The target is a bacterial UBP-type domain-containing protein, possibly a single domain of it. Its site combines strands bearing aromatic and other nonpolar side chains with a helix and several acidic loops.

Target sequence: MSQSLCEHLLDVDNVVTSKTHVCEECVKTNGEWVHLRVCQTCGATLCCDDSPSQHMTKHFHATGHPVIASAEPGERWLWCNKDEIMAQY

Starting binder, a 91-residue minibinder: GPPPPLVFFRVSDNPKEGLSERQLKELARRFNARLIRGDKKYYLLMLASERRLEELARYVERRYGMVMTSVTVRAKDGRELVIITMVRKVQ

Modelled complex:
Amino acid sequence: MSQSLCEHLLDVDNVVTSKTHVCEECVKTNGEWVHLRVCQTCGATLCCDDSPSQHMTKHFHATGHPVIASAEPGERWLWCNKDEIMAQY
Amino acid sequence: GPPPPLVFFRVSDNPKEGLSERQLKELARRFNARLIRGDKKYYLLMLASERRLEELARYVERRYGMVMTSVTVRAKDGRELVIITMVRKVQ
Repeated sequence: MSQSLCEHLLDVDNVVTSKTHVCEECVKTNGEWVHLRVCQTCGATLCCDDSPSQHMTKHFHATGHPVIASAEPGERWLWCNKDEIMAQY
Repeated sequence: GPPPPLVFFRVSDNPKEGLSERQLKELARRFNARLIRGDKKYYLLMLASERRLEELARYVERRYGMVMTSVTVRAKDGRELVIITMVRKVQ
């Protein structure tokens, strides 16, 4: 049932949504982003890999926090950077 | 209401490991699906309905030899998670 599934995805209690609705690092430099993600460990809202700065990926490398959610309207999915698997919720 | 079905595809130029970006864009056009870039290793296709998902599943099996599997699990907070994966059939 869940033996091949990512334990990190299963440990998300309530999906954290964006509180800021901006890339919190891009705004420090007047940078631009394409889409937003929310770190499920610390709640940071940071830009996606299509964005010039790719802040969420940098955040993963800096912190090891494994799971993100999309912050875009109509998108209910999680991604685990450690196990490279996604779930729809 | 229920979310539209999502399928993720691993992106690779190695046909043993996944589909190319070009192939994924062709699937999105064929099934009128929204293509969502996840990160450099995967894309998601958001389909209009479960019927479209079934059509996609049959097409990718026939065209690329990939089997689509779906597992529904319940997270700790009671939320349903749907995980859809694609694996190449071993011949």

At the start, binder L6, F8 and L44 gather around target M86, and binder V82 pairs backbone to backbone with target Q88. All structures here are computer models, and the binding outcomes are predictions drawn from them, not measurements. Each step is compared with the current lead, initially the starting binder.

## Step 1: V73M

Does V73M strengthen, weaken or preserve predicted binding?

Result: It weakens it greatly, by this estimate. Binder V73, on strand 4, rests against target L5 and L10. The methionine variant cannot be placed reliably, perhaps because the longer side chain crowds these leucines.

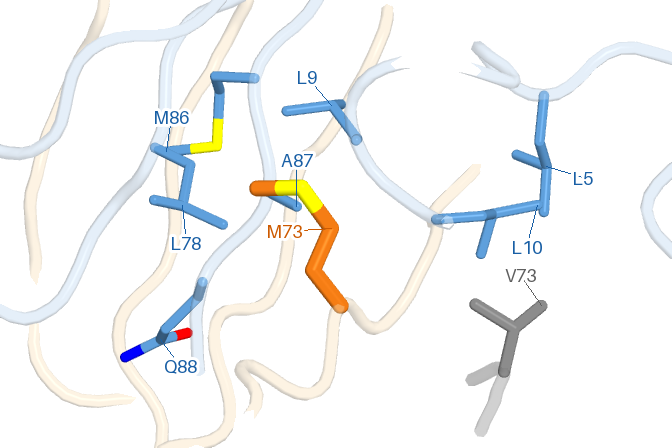
V73M is overlaid on the earlier pose near target L5 and L10, with the old side chain gray, the new one orange and target residues blue. These views use one predicted model apiece and draw its polar contacts as dashes; a bond that most other predictions lack is treated as absent in the text.

## Step 2: K40L

Would we regret ordering K40L?

Result: Probably; predicted binding gets much worse. Binder K40, in a loop, only grazes target D49, yet leucine leaves the binding geometry uncertain. Positive charge may matter beside this acidic surface.

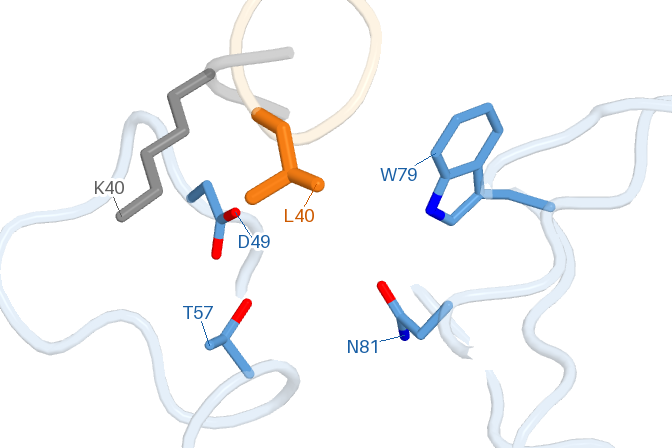
K40L is shown with target D49, W79 and N81.

## Step 3: P4S/V71L

If we introduce P4S/V71L, does binding go down?

Result: No, it is predicted to hold about steady. Binder position 4 hydrogen-bonds to target Q88 through its backbone, which serine can also do. On strand 4, binder L71 meets target L5 as valine did, and binder L81 gains contact with target L9. Neither substitution is kept.

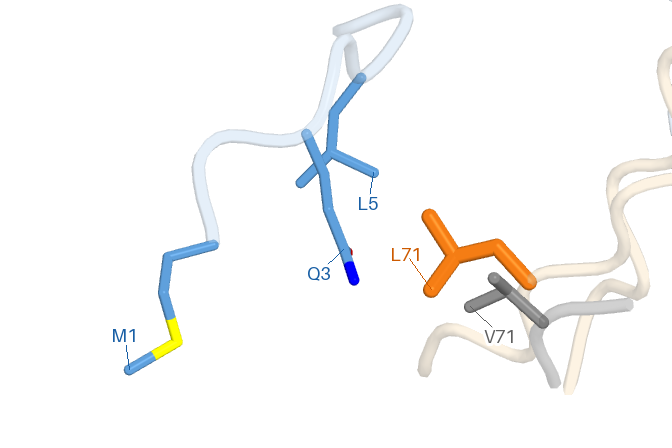
V71L is shown with target M1, Q3 and L5.

## Step 4: D39S/D77N

Is the D39S/D77N variant a poorer binder than the current lead?

Result: No, it is predicted to be roughly equivalent. Binder S39 removes a negative charge near target D49 and touches target W79, while binder N77 adds a hydrogen bond to the backbone of target D13. These loop contacts look favorable but bring no clear gain, and the lead stays.

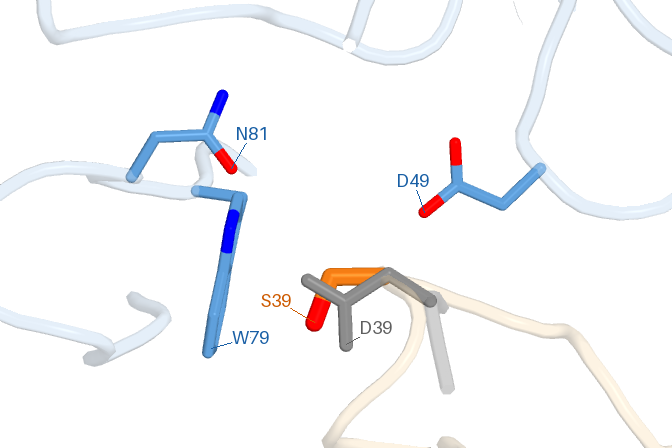
D39S is shown with target D49, W79 and N81.

## Step 5: P5H

Would swapping the current lead for the P5H variant improve binding?

Result: No, the prediction is a lateral change, so proline stays. Either residue in this binder loop merely brushes target Q88, which probably explains the tolerance.

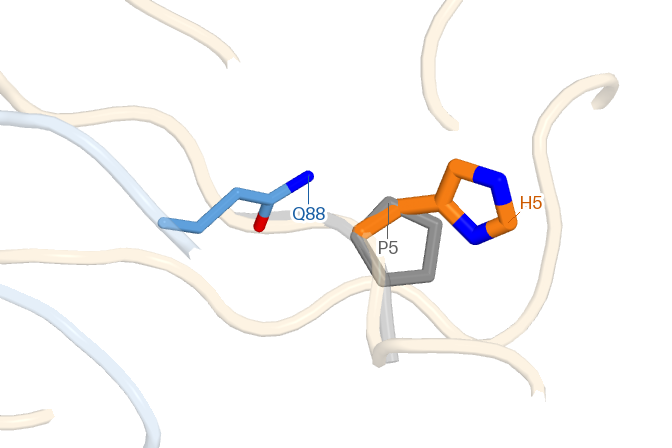
P5H is shown beside target Q88.

## Step 6: V71L

What happens to binding when the binder carries V71L alone?

Result: It is predicted to deteriorate sharply. Binder V71 lies against target L5, and the leucine variant finds no dependable placement. The same leucine was tolerated alongside P4S, a difference the contacts do not explain.

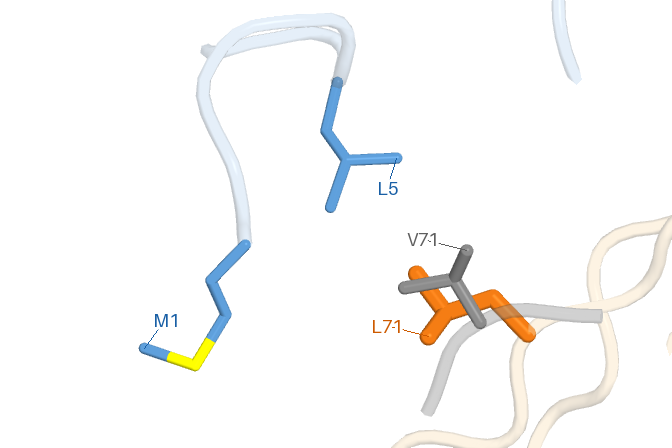
V71L is overlaid on the earlier pose near target M1 and L5.

## Step 7: E80Y/I83L

Is E80Y/I83L expected to strengthen, weaken or preserve binding?

Result: It weakens it greatly, by this estimate. On strand 5, binder E80 skims target Q88 and Y89, while binder I83 sits against target I85. The variant's placement is uncertain. Losing a beta-branched, strand-favoring isoleucine may hurt, but the substitutions cannot be judged separately.

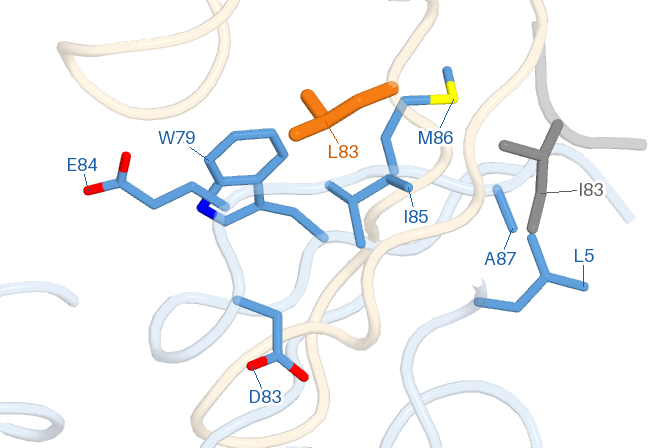
I83L is overlaid on the earlier pose near target I85, M86 and A87.

## Step 8: I36H

Is I36H an order we would regret?

Result: Probably; predicted binding gets worse. Binder I36, on strand 2, leans on target E75, and histidine yields no trustworthy arrangement. A polar ring may fit here less well than an aliphatic side chain.

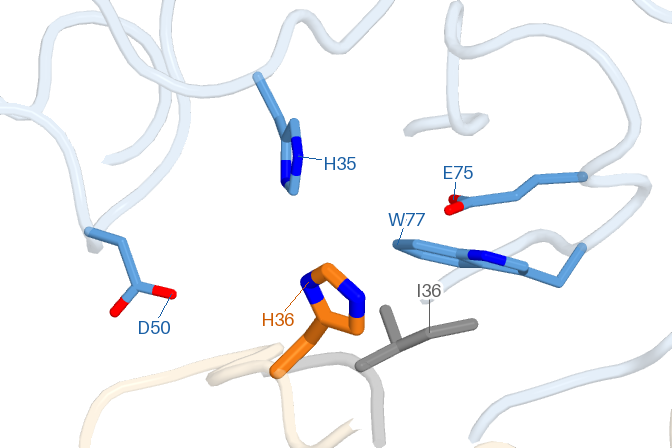
I36H is shown with target D50, E75 and W77.

## Step 9: K76Y/I83Y

Does binding fall if we introduce K76Y/I83Y?

Result: Yes, predicted binding drops steeply. Tyrosine cannot reproduce the salt bridge from binder loop residue K76 to target D11, and it may be too bulky where binder I83 meets target I85. Either could explain why the modelled complex becomes unreliable.

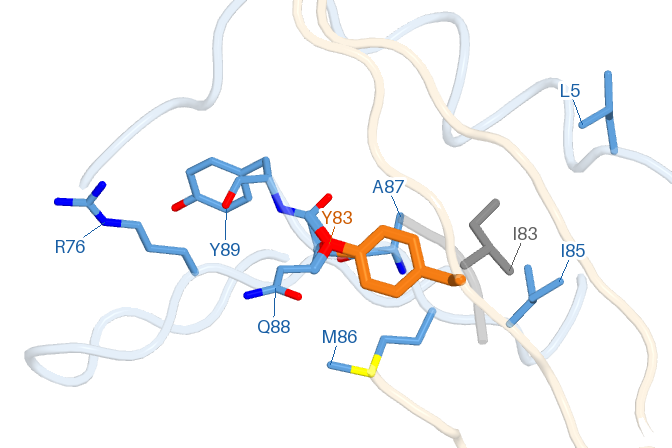
I83Y is shown with target L5, I85 and A87.

## Step 10: F8Q

Does the F8Q variant bind more poorly than the current lead?

Result: No, it is predicted to bind far better, and it becomes the lead. Binder F8, on strand 1, offered only packing against target M86. Glutamine keeps that contact, reaches target I85 and hydrogen-bonds to the M86 backbone. Its amide probably satisfies a polar group on the target strand that a phenyl ring cannot. Binder K40 also gains a salt bridge to target E84 and a hydrogen bond to the backbone of target N81.

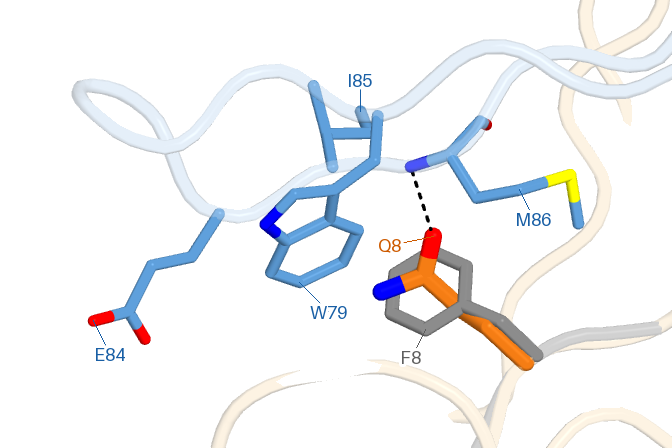
F8Q is shown with target E84, I85 and M86.

## Step 11: Q8F/R79F

Would trading the current lead for Q8F/R79F be an improvement?

Result: No, it is a large predicted setback. On strand 5, binder F79 keeps arginine's contact with target Y89 and adds target D13 and V15. However, binder F8 gives up the hydrogen bond to target M86, and binder K40 loses its bond to target N81. Given step 10, the reversion is the likelier cause.

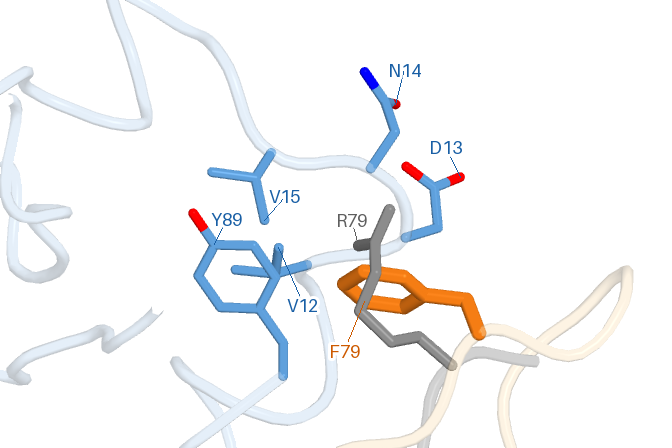
R79F is shown with target D13, V15 and Y89.

## Step 12: L6G/L44Y

How does binding respond to L6G/L44Y?

Result: It is expected to deteriorate badly. Binder L6 and L44, on strands 1 and 3, both cover target W77 and M86. Glycine retains only the backbone hydrogen bond to target Q88, and tyrosine touches only M86. Uncovering the tryptophan is a plausible cost, though neither substitution is tested alone.

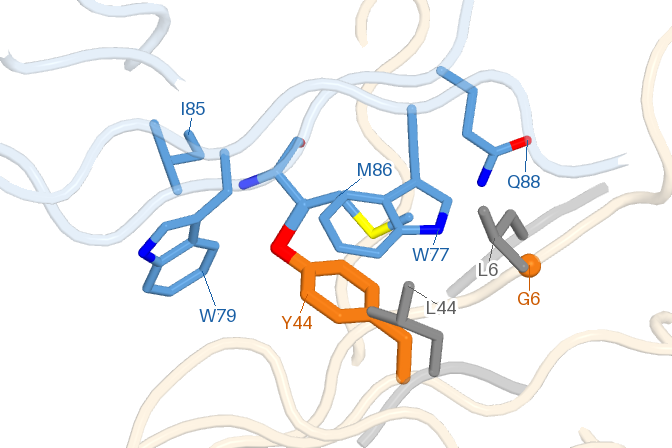
L6G and L44Y are shown with target W77, M86 and Q88.

## Step 13: G38P/D77S

What is the best estimate for G38P/D77S: stronger, weaker or unchanged binding?

Result: Much stronger, by this prediction, and both loop substitutions join F8Q in the lead. Binder G38 hardly reached the target, whereas proline lies against target W77 and W79 and may stiffen the loop. Binder Q8 and I36 also gain contact with target W79 and W77, respectively. Binder S77 sheds a negative charge beside target D13 and hydrogen-bonds to its backbone. Asparagine made that bond in step 4 without a net gain, which hints at proline as the main contributor but does not isolate it.

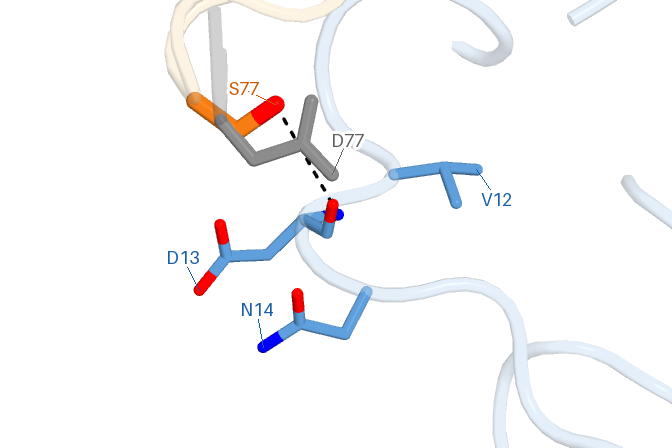
D77S is shown with target V12, D13 and N14.

## Step 14: Q8I/P38G

Would ordering Q8I/P38G be a cause for regret?

Result: Probably; computed binding gets far worse. Binder I8 touches target W79 and M86, but its side chain cannot hydrogen-bond to the backbone of target E84 and M86. Binder G38 surrenders proline's packing on the tryptophans. Both losses may contribute.

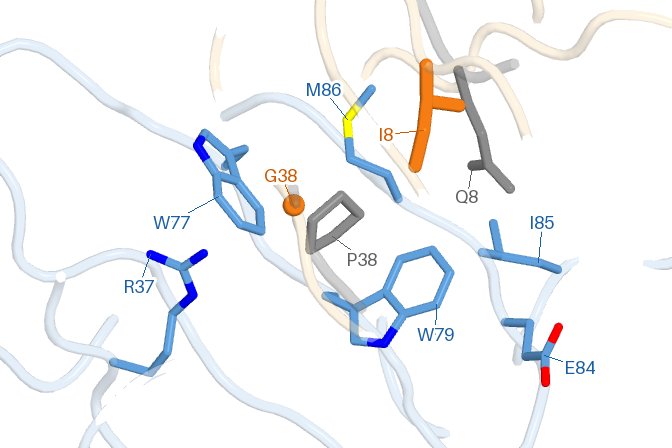
Q8I and P38G are shown with target W77, W79, E84 and M86.

## Step 15: Y42R

If we make Y42R, does binding go down?

Result: Yes, it drops sharply in the prediction. Binder Y42, on strand 3, rests on target W79 and E84 and hydrogen-bonds to E84. Arginine still touches W79 and forms a salt bridge with E84, but binder Q8 loses its contacts with those residues. The aromatic ring may organize this patch in a way that a flexible, charged side chain cannot.

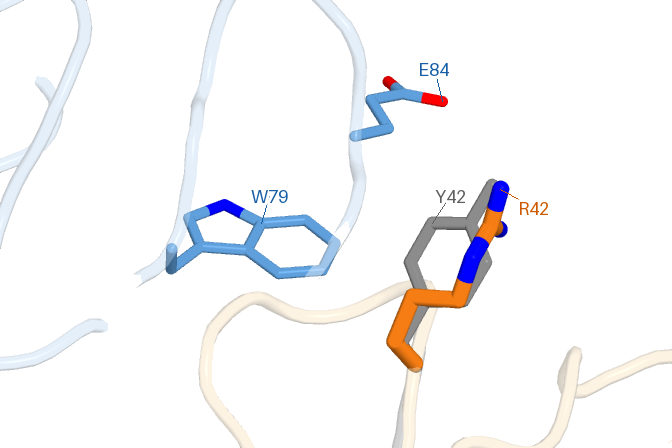
Y42R is shown with target W79 and E84.

## Step 16: D39A/I84R

Is D39A/I84R a poorer binder than the current lead?

Result: No, it is predicted to be better, and both substitutions are carried forward. Binder A39 keeps contact with target W79 while removing a negative charge near target E84. On strand 5, binder I84 scarcely met the target, whereas arginine hydrogen-bonds to target Q88. Less repulsion, the new bond or both may help, although removing the same charge in step 4, in a different setting, gave no net gain.

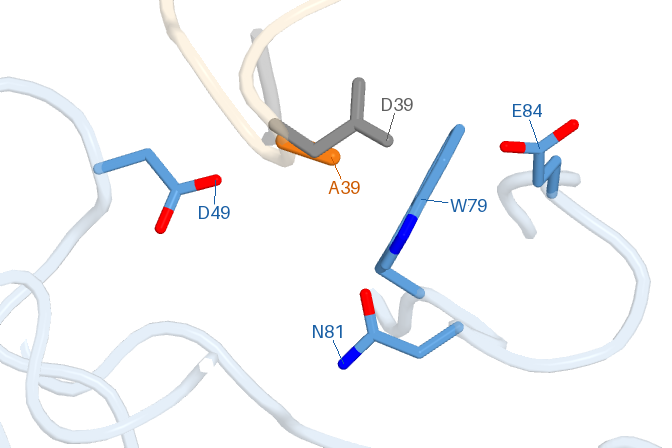
D39A is shown with target D49, W79 and E84.

## Step 17: Q8F/V82M

Would replacing the current lead with Q8F/V82M improve binding?

Result: No, the model predicts a major setback. Binder M82 preserves the backbone pairing of strand 5 with target Q88. Binder F8 contacts target W79, I85 and M86 but forfeits glutamine's hydrogen bonds. That loss is the probable cause, though a cost from methionine cannot be excluded.

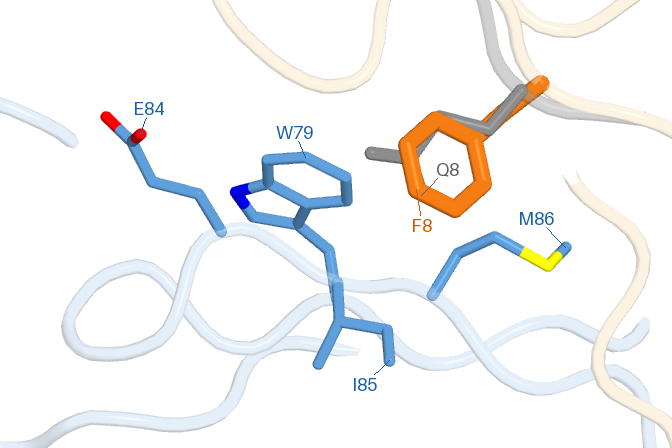
Q8F is shown with target W79, I85 and M86.

## Step 18: L6R/R34H

What happens when the binder carries L6R/R34H?

Result: Binding is predicted to deteriorate greatly. Binder R6 keeps its contact with target W77 and its backbone bond to target Q88, but no longer nestles against M86 or Q88. On strand 2, binder H34 loses arginine's salt bridge to target E75. Poorer nonpolar packing and the missing charge pair could each contribute.

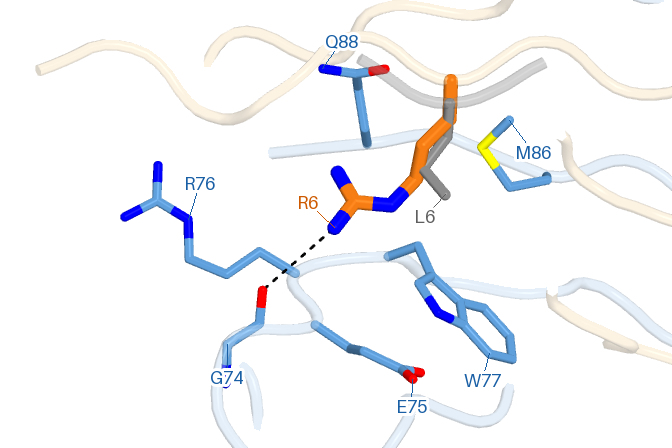
L6R is shown with target W77, M86 and Q88.

## What this target wants

The best design of the series carries F8Q/G38P/D39A/D77S/I84R and is predicted to bind far better than the start.

Final sequence: GPPPPLVQFRVSDNPKEGLSERQLKELARRFNARLIRPAKKYYLLMLASERRLEELARYVERRYGMVMTSVTVRAKSGRELVIRTMVRKVQ

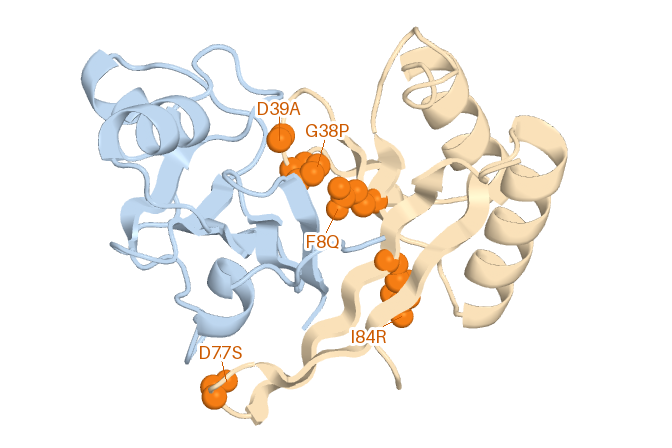
The final complex is shown with the target pale blue, the binder pale orange and side chains that differ from the start as orange spheres.

The predictions most clearly favor glutamine at binder position 8, where it can hydrogen-bond to the target backbone at E84 and M86. Around it, they favor nonpolar cover for target W77, W79 and M86, supplied by binder L6, I36, P38 and L44 and the aromatic Y42. Binder V82 provides backbone pairing, while the branched V73 and I83 meet target L10 and I85.

Near the target's acidic residues, the predictions favor keeping binder K40 and probably R34 and K76. They also favor small neutral residues at binder positions 39 and 77 and arginine at 84, though that evidence comes from paired substitutions.

The changes to avoid, by these predictions, are a purely nonpolar side chain at binder position 8, stripping cover from the target tryptophans, trading binder Y42 for a salt bridge, and adding bulk at binder position 73 or possibly 71 and 83.